# Substitutions in a nanobody against YedF

The target was the bacterial sulfurtransferase-like selenium metabolism protein YedF: MPMPDSETVLLIPRYGMGNAEPDLQLKVMSTYLKLLDENNLLPAIICFYTEGVKLTVEGSPVLDVLQSLEAKGVRIIVCVNCLTYYDLSDKFRVGIECGLTDIIEAQWHASKVLSL

The starting nanobody, numbered sequentially rather than by an antibody scheme, was: QVQLQESGGGLVAAGGSLRLSCAASGNISSAYEMGWYRQAPGKERELVASIWSPHSIYYADSVKGRFTISRDNAKNTVYLAMASLKPEDTAVYYCAAASIFNLGGGPLTADKYDYWGQGTQVTVSS

The two are predicted to dock like this:
């Protein structure tokens, strides 16, 4: 069974990847995550915060791929205050609610941090 | 510091059911993977089940289909529902917690768990 790369943490602060039209940003994010899953390029932790938390809730186009990554041992943490801000606390469907302290700890323990 | 307290153990007839609970208190965050271990007399501790989220659960082959692990992060509690119990399930059951920030890339072994409960006895009579 593939093992997550203990040195890599992903940060996902947006509902999409890069800076472009919203639908392109979301399409690129969806493709990126799908390719990680399909090729077993597994970060140790994925942190979702601010607008990125919307990717972890009911109706998200990437929810199934995130759940697949988590089943492979990727640890997904989701900013609790951000979910509360958007009134999404009862709708998230992947990962565990965590505070900003946990996101900082993920960043400081990682050898490689990729912000998407 | 984190304290883990098991409850729900006891004596039960073969074929019966028990539900173990593990309450976590102290300075614990949700960024812990929770697990249940057991130790029968004269044997080493063995991992029974572990859980990160509903989509990241492990079961030992000896308990698959009979035991269910779950967690309630609002209550800082993890549960082990045990059904179809057999005499060979007799053991002291321990709750354990491992920080996800210190796991590394290797398998989740007992030495990776930072905190342990004191254990609760489960005895299954024939």

All structures and binding changes here were predicted by a computational model, not measured.

## Ile100Phe

The first candidate put phenylalanine at the binder's Ile100, a CDR3 residue resting against target Ile45 and Arg75. The substitution was predicted to destabilize binding, so the starting design stayed. The variant could not be placed reliably on the target; perhaps the ring was too bulky for that site.

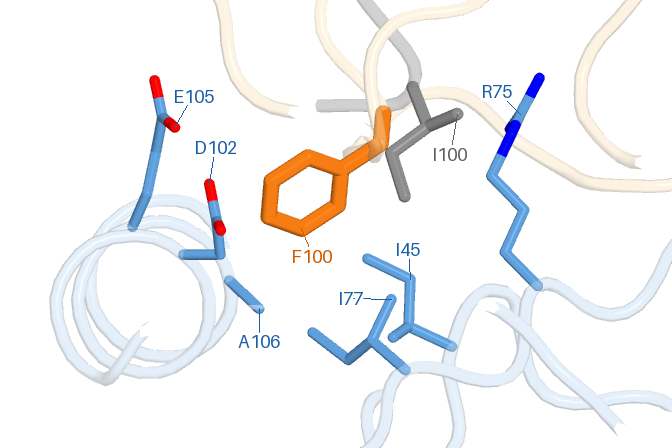
Ile100Phe is shown near target Ile45 and Arg75, with the old side chain gray, the new one orange and target residues blue. Here and below, any dashes link polar atoms that lie close in one sampled model; only those that persist from model to model count as bonds in the text.

## Ala31Pro and Ser53Thr

Ala31 in CDR1 only grazed target Cys98 and Asp102, while Ser53 in CDR2 hydrogen-bonded to target Glu70. Compared with the start, the binder carrying Ala31Pro and Ser53Thr gained predicted affinity and became the best design so far.

Pro31 lay against target Ile77, Ile96, Cys98 and Asp102. Thr53 kept the hydrogen bond and added packing against target Glu70, Gly95 and Ile96. The binder's Ser30 left the backbone of target Glu97 and took over its neighbor Ser29's bond to target Asp102. Both substitutions plausibly buried more nonpolar surface, though their contributions could not be separated.

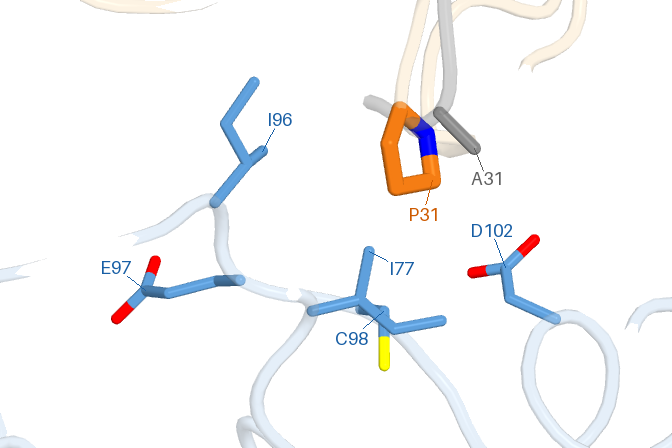
Ala31Pro is shown with target Ile77, Ile96, Cys98 and Asp102.

## Trp52Phe and Pro54Val

In CDR2, Trp52 hydrogen-bonded to target Glu70 and covered it along with Arg75, Ile77 and Ile96; the binder's Pro54 had no persistent partner. Built from the best design so far, the Trp52Phe and Pro54Val variant was the weaker predicted binder and was dropped.

Phe52 retained only target Arg75 and Ile96, and Val54 found no lasting contact. The binder's His55 settled against target Glu70, but its Ser56 lost a bond to that glutamate's backbone. Losing the indole's breadth and NH donor seemed the likelier cause.

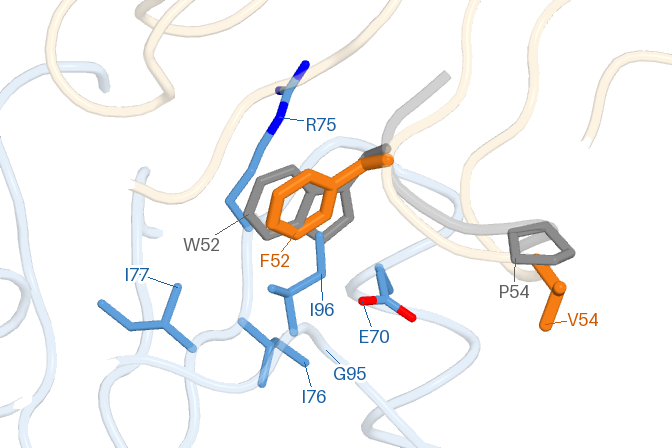
Trp52Phe and Pro54Val are shown with target Glu70, Arg75, Ile77 and Ile96.

## Pro31Tyr

Tyrosine replaced the binder's Pro31, which sat against target Ile77, Ile96, Cys98 and Asp102. With Pro31Tyr, the modelled hold on the target loosened greatly, and proline stayed. No dependable pose emerged, but a site that accepted alanine and proline probably lacked room for a phenol ring.

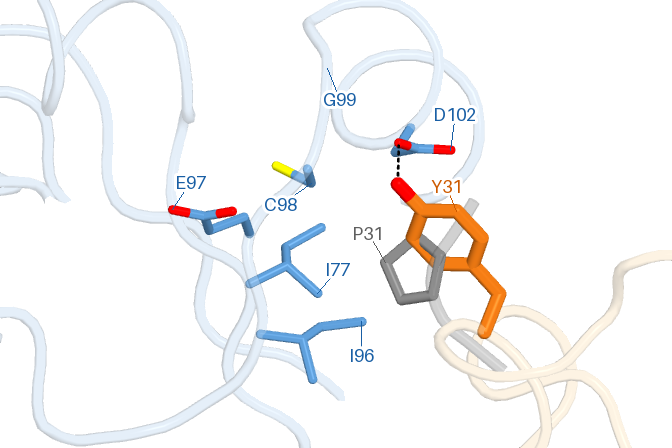
Pro31Tyr is shown among target Ile77, Ile96, Cys98 and Asp102.

## Ser30Arg and Trp52Ser

The binder's Ser30 hydrogen-bonded to target Asp102, and its Trp52 spanned target Glu70, Arg75, Ile77 and Ile96. Under Ser30Arg and Trp52Ser, the predicted interface became far weaker, and neither was kept. The binding geometry was uncertain. Serine could hardly replace the indole's surface, although the long arginine may also have interfered.

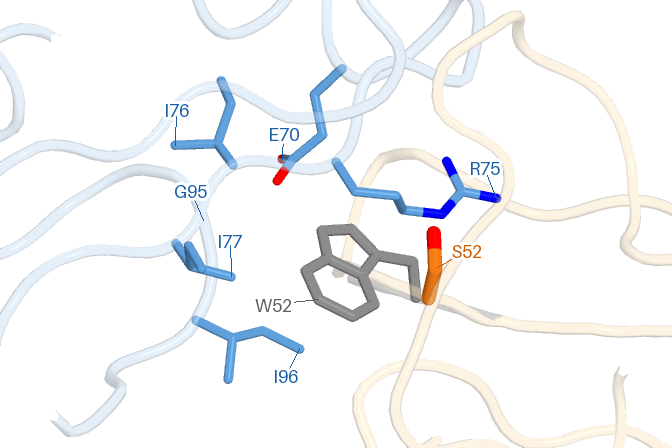
Trp52Ser is overlaid on the earlier design's pose, near target Glu70, Arg75, Ile77 and Ile96.

## Thr53Arg and Leu103Gln

The binder's Thr53 was tucked against target Glu70, Gly95 and Ile96, whereas Leu103 in CDR3 merely brushed target Ser6. Thr53Arg with Leu103Gln was computed to be strongly destabilizing for binding and was discarded. There was no trustworthy pose to inspect. Arginine might seem a natural partner for Glu70, but it may have overfilled a space suited to serine or threonine.

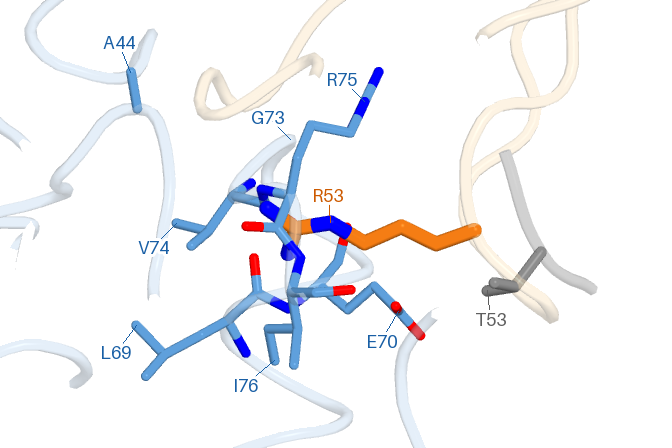
Thr53Arg is superimposed on the earlier design's pose, beside target Glu70, Gly73 and Arg75.

## Gly104Leu

Leucine replaced Gly104 in CDR3, which made only glancing contact with target Ser6. Relative to the best design so far, this candidate showed a gain in predicted affinity and was carried forward.

Leu104 reached target Val9, Ile45 and His109, while the binder's Pro31 lost its packing on target Ile96. The gain probably came from covering a largely hydrophobic patch that glycine could not reach.

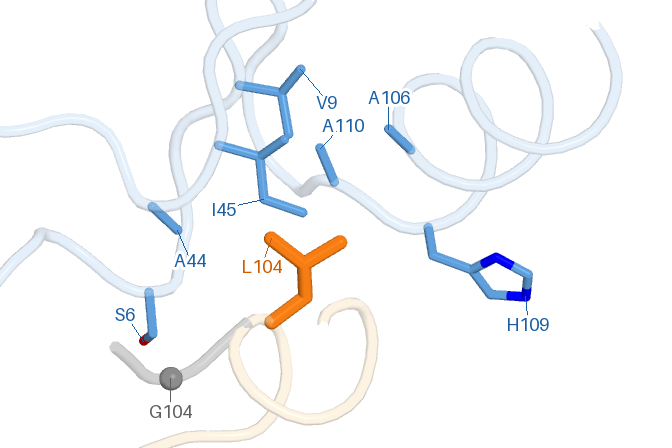
Gly104Leu is shown near target Val9, Ile45 and His109, with the old binder laid onto the new pose.

## Ser56Ala and Phe101Ile

Ser56 in CDR2 hydrogen-bonded to target Arg75 and the Glu70 backbone. Phe101 in CDR3 lay against target Ile45 and the helical residues Asp102, Glu105 and Ala106. The variant with Ser56Ala and Phe101Ile was predicted to be much the weaker binder and was set aside.

The pose shifted: Ala56 had no stable contact, and Ile101 touched only target Glu105 and His109. The binder's His55, Ile100 and Leu104 lost contacts with target Ala71, Arg75 and Val9, respectively. The phenyl ring may have been seating the binder, though this pair did not isolate it.

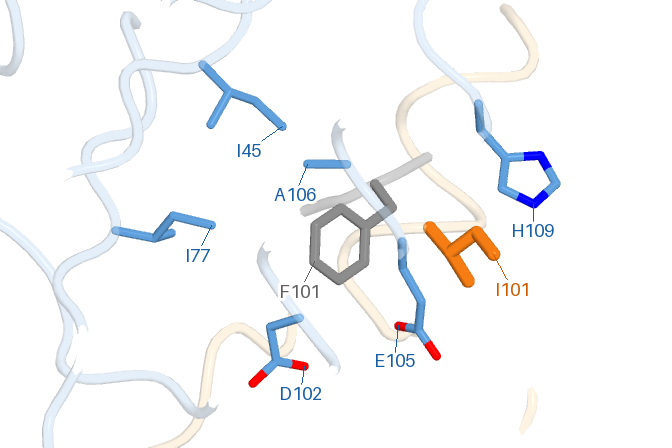
Phe101Ile is shown with target Ile45, Asp102, Glu105, Ala106 and His109.

## Trp52Phe and Leu104Gly

The binder's Trp52 bridged target Glu70, Arg75, Ile77 and Ile96, and its Leu104 covered target Val9, Ile45 and His109. With Trp52Phe and Leu104Gly, the predicted grip loosened sharply, so neither was adopted.

Phe52 again lost target Glu70 and Ile77, and Gly104 scarcely reached target Ser6. The binder's Thr53, Ser56 and Pro107 also shed contacts, although its Pro31 regained target Ile96. Stripping surface from CDR2 and CDR3 together probably compounded the cost.

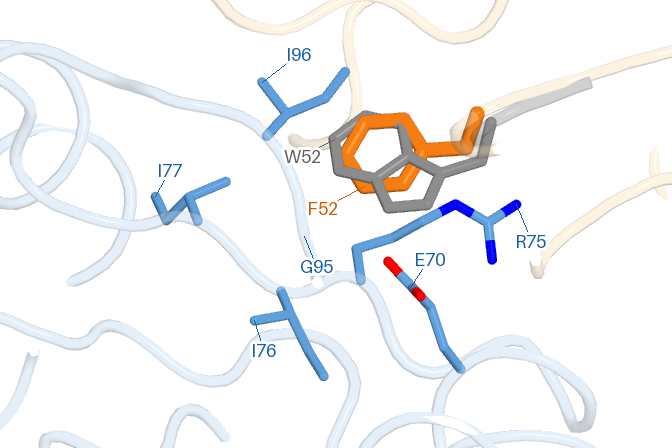
Trp52Phe is shown beside target Glu70, Arg75, Ile77 and Ile96.

## Tyr32Leu and Glu33Asp

In CDR1, Tyr32 had no consistent target contact, while Glu33 formed a salt bridge with target Arg75. Under Tyr32Leu and Glu33Asp, the computed interface became much weaker, and the pair was rejected. No convincing pose remained to explain why. Aspartate may have been too short for the bridge, or the tyrosine may have supported the loop.

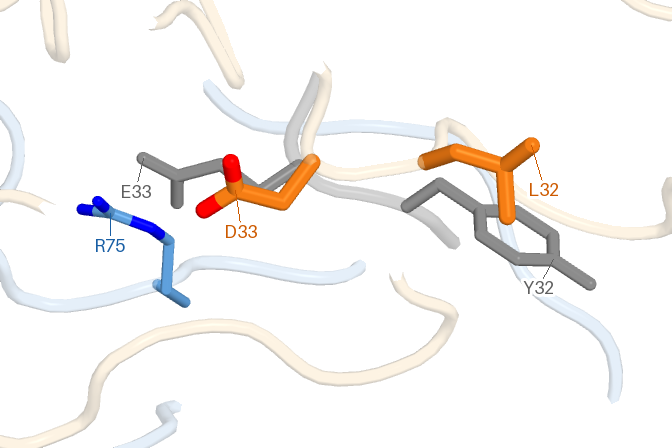
Tyr32Leu and Glu33Asp are overlaid on the earlier design's pose, with target Arg75.

## Ile100Gly and Gly106Val

In CDR3, Ile100 leaned on target Ile45 and Arg75, and Gly106 skimmed target Ser6. Ile100Gly with Gly106Val was predicted to destabilize binding severely and was not retained. The complex could not be modelled with confidence. Removing the isoleucine may have left a cavity, and valine may have strained the loop.

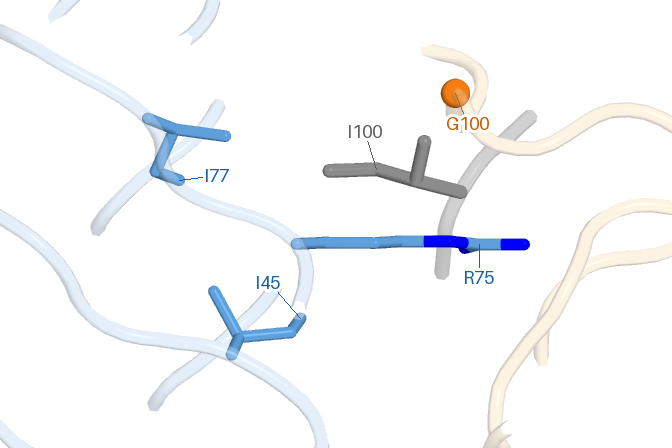
Ile100Gly is shown with target Ile45, Arg75 and Ile77.

## His55Tyr and Leu104Gly

His55 in CDR2 rested on target Gln67 and shared a backbone hydrogen bond with target Ala71; the binder's Leu104 occupied the patch around target Val9. Against the best design so far, the candidate carrying His55Tyr and Leu104Gly lost predicted affinity and was dropped.

Tyr55 preserved the histidine's contacts and added a hydrogen bond to Gln67, but Gly104 vacated the patch. The missing leucine probably accounted for the loss, leaving the tyrosine's own effect unresolved.

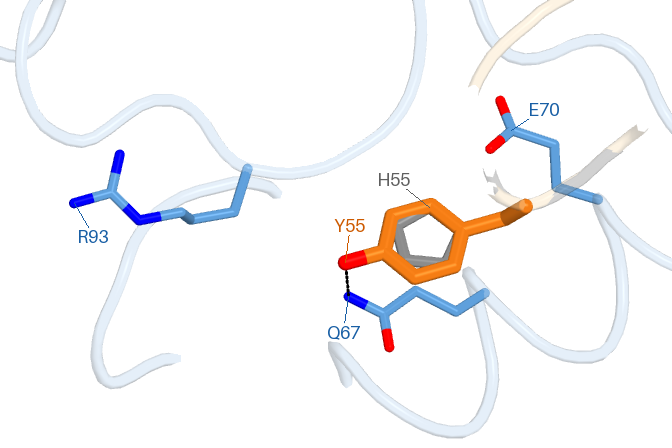
His55Tyr is shown near target Gln67, Glu70 and Arg93.

## Phe101Tyr and Leu104Arg

The binder's Phe101 and Leu104 both touched target Ile45 and the helix running from Asp102 to His109. The Phe101Tyr and Leu104Arg variant was modelled as the weaker binder, leaving the best design so far unchanged.

Tyr101 touched only target His109. Arg104 lay along target Ser6, Ala44 and His109, bonding to the histidine's backbone, and the binder's Ser56 and Ile100 lost contacts with target Arg75. Neither new residue covered Ile45, suggesting that polar groups suited this surface poorly.

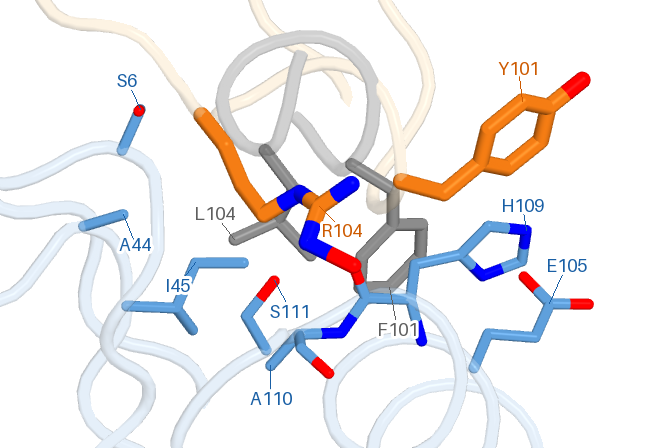
Phe101Tyr and Leu104Arg are shown with target Ser6, Ala44, Ile45 and His109.

## Pro54Val and Ser56Ala

The binder's Pro54 made no lasting contact, while its Ser56 bonded to target Arg75 and the Glu70 backbone. With Pro54Val and Ser56Ala, the predicted hold tightened, and this became the best design so far.

Val54 still had no regular partner, and Ala56 lay against Glu70 without the serine's hydrogen bonds, so the contacts did not explain the gain. The result did suggest that Trp52Phe and Phe101Ile had driven the earlier losses involving these substitutions.

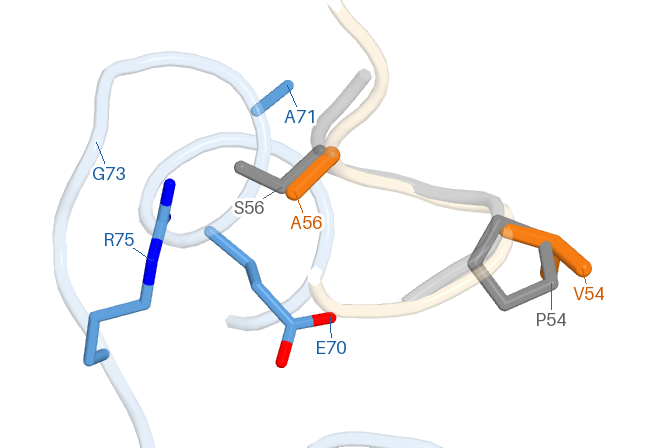
Pro54Val and Ser56Ala are shown with target Glu70, Ala71, Gly73 and Arg75.

## Trp52Tyr and Phe101Ile

The binder's Trp52 still covered target Glu70, Arg75, Ile77 and Ile96, and its Phe101 now touched target Ile77 as well as Ile45 and the helix. Under Trp52Tyr and Phe101Ile, the predicted interface became far weaker, and both were discarded. No reliable pose was found; the smaller side chains probably could not reproduce the original packing.

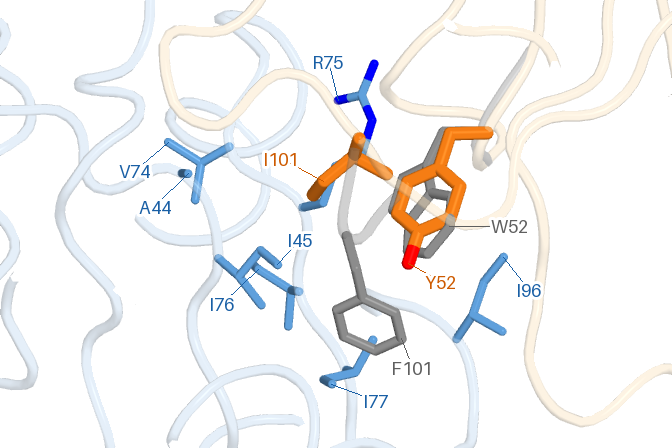
Trp52Tyr and Phe101Ile are laid onto the earlier design's pose, near target Ile45, Arg75, Ile77 and Ile96.

## The final design and what YedF wants from a binder

The overall best carried Ala31Pro, Ser53Thr, Pro54Val, Ser56Ala and Gly104Leu: QVQLQESGGGLVAAGGSLRLSCAASGNISSPYEMGWYRQAPGKERELVASIWTVHAIYYADSVKGRFTISRDNAKNTVYLAMASLKPEDTAVYYCAAASIFNLLGGPLTADKYDYWGQGTQVTVSS

It was predicted to bind far better than the start, with moderate confidence in the modelled interface.

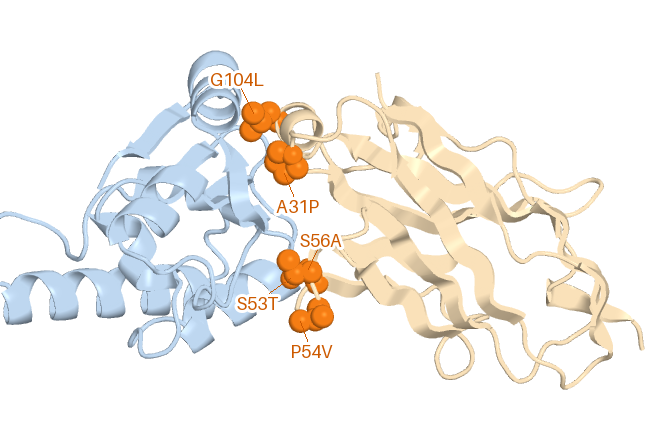
The final complex is shown with the target pale blue, the binder pale orange and the changed side chains as orange spheres.

The predictions favored nonpolar coverage of the target's strands: the binder's Trp52 over target Arg75, Ile77 and Ile96, its Ile100 and Phe101 around target Ile45, and its Leu104 on target Val9, Ile45 and the helical His109. Compact residues suited binder positions 31 and 53, and Val54 with Ala56 helped as a pair. Polar anchors linked binder Glu33 to target Arg75, binder Ser30 to target Asp102, binder His55 to target Gln67, and binder Trp52 and Thr53 to target Glu70.

On the binder, the predictions argued directly against tyrosine at 31, phenylalanine at 100 and glycine at 104. Less certainly, because the substitutions came in pairs, they disfavored shrinking residues 33, 52, 100 or 101, adding a hydroxyl at 101, and placing arginine at 30, 53 or 104.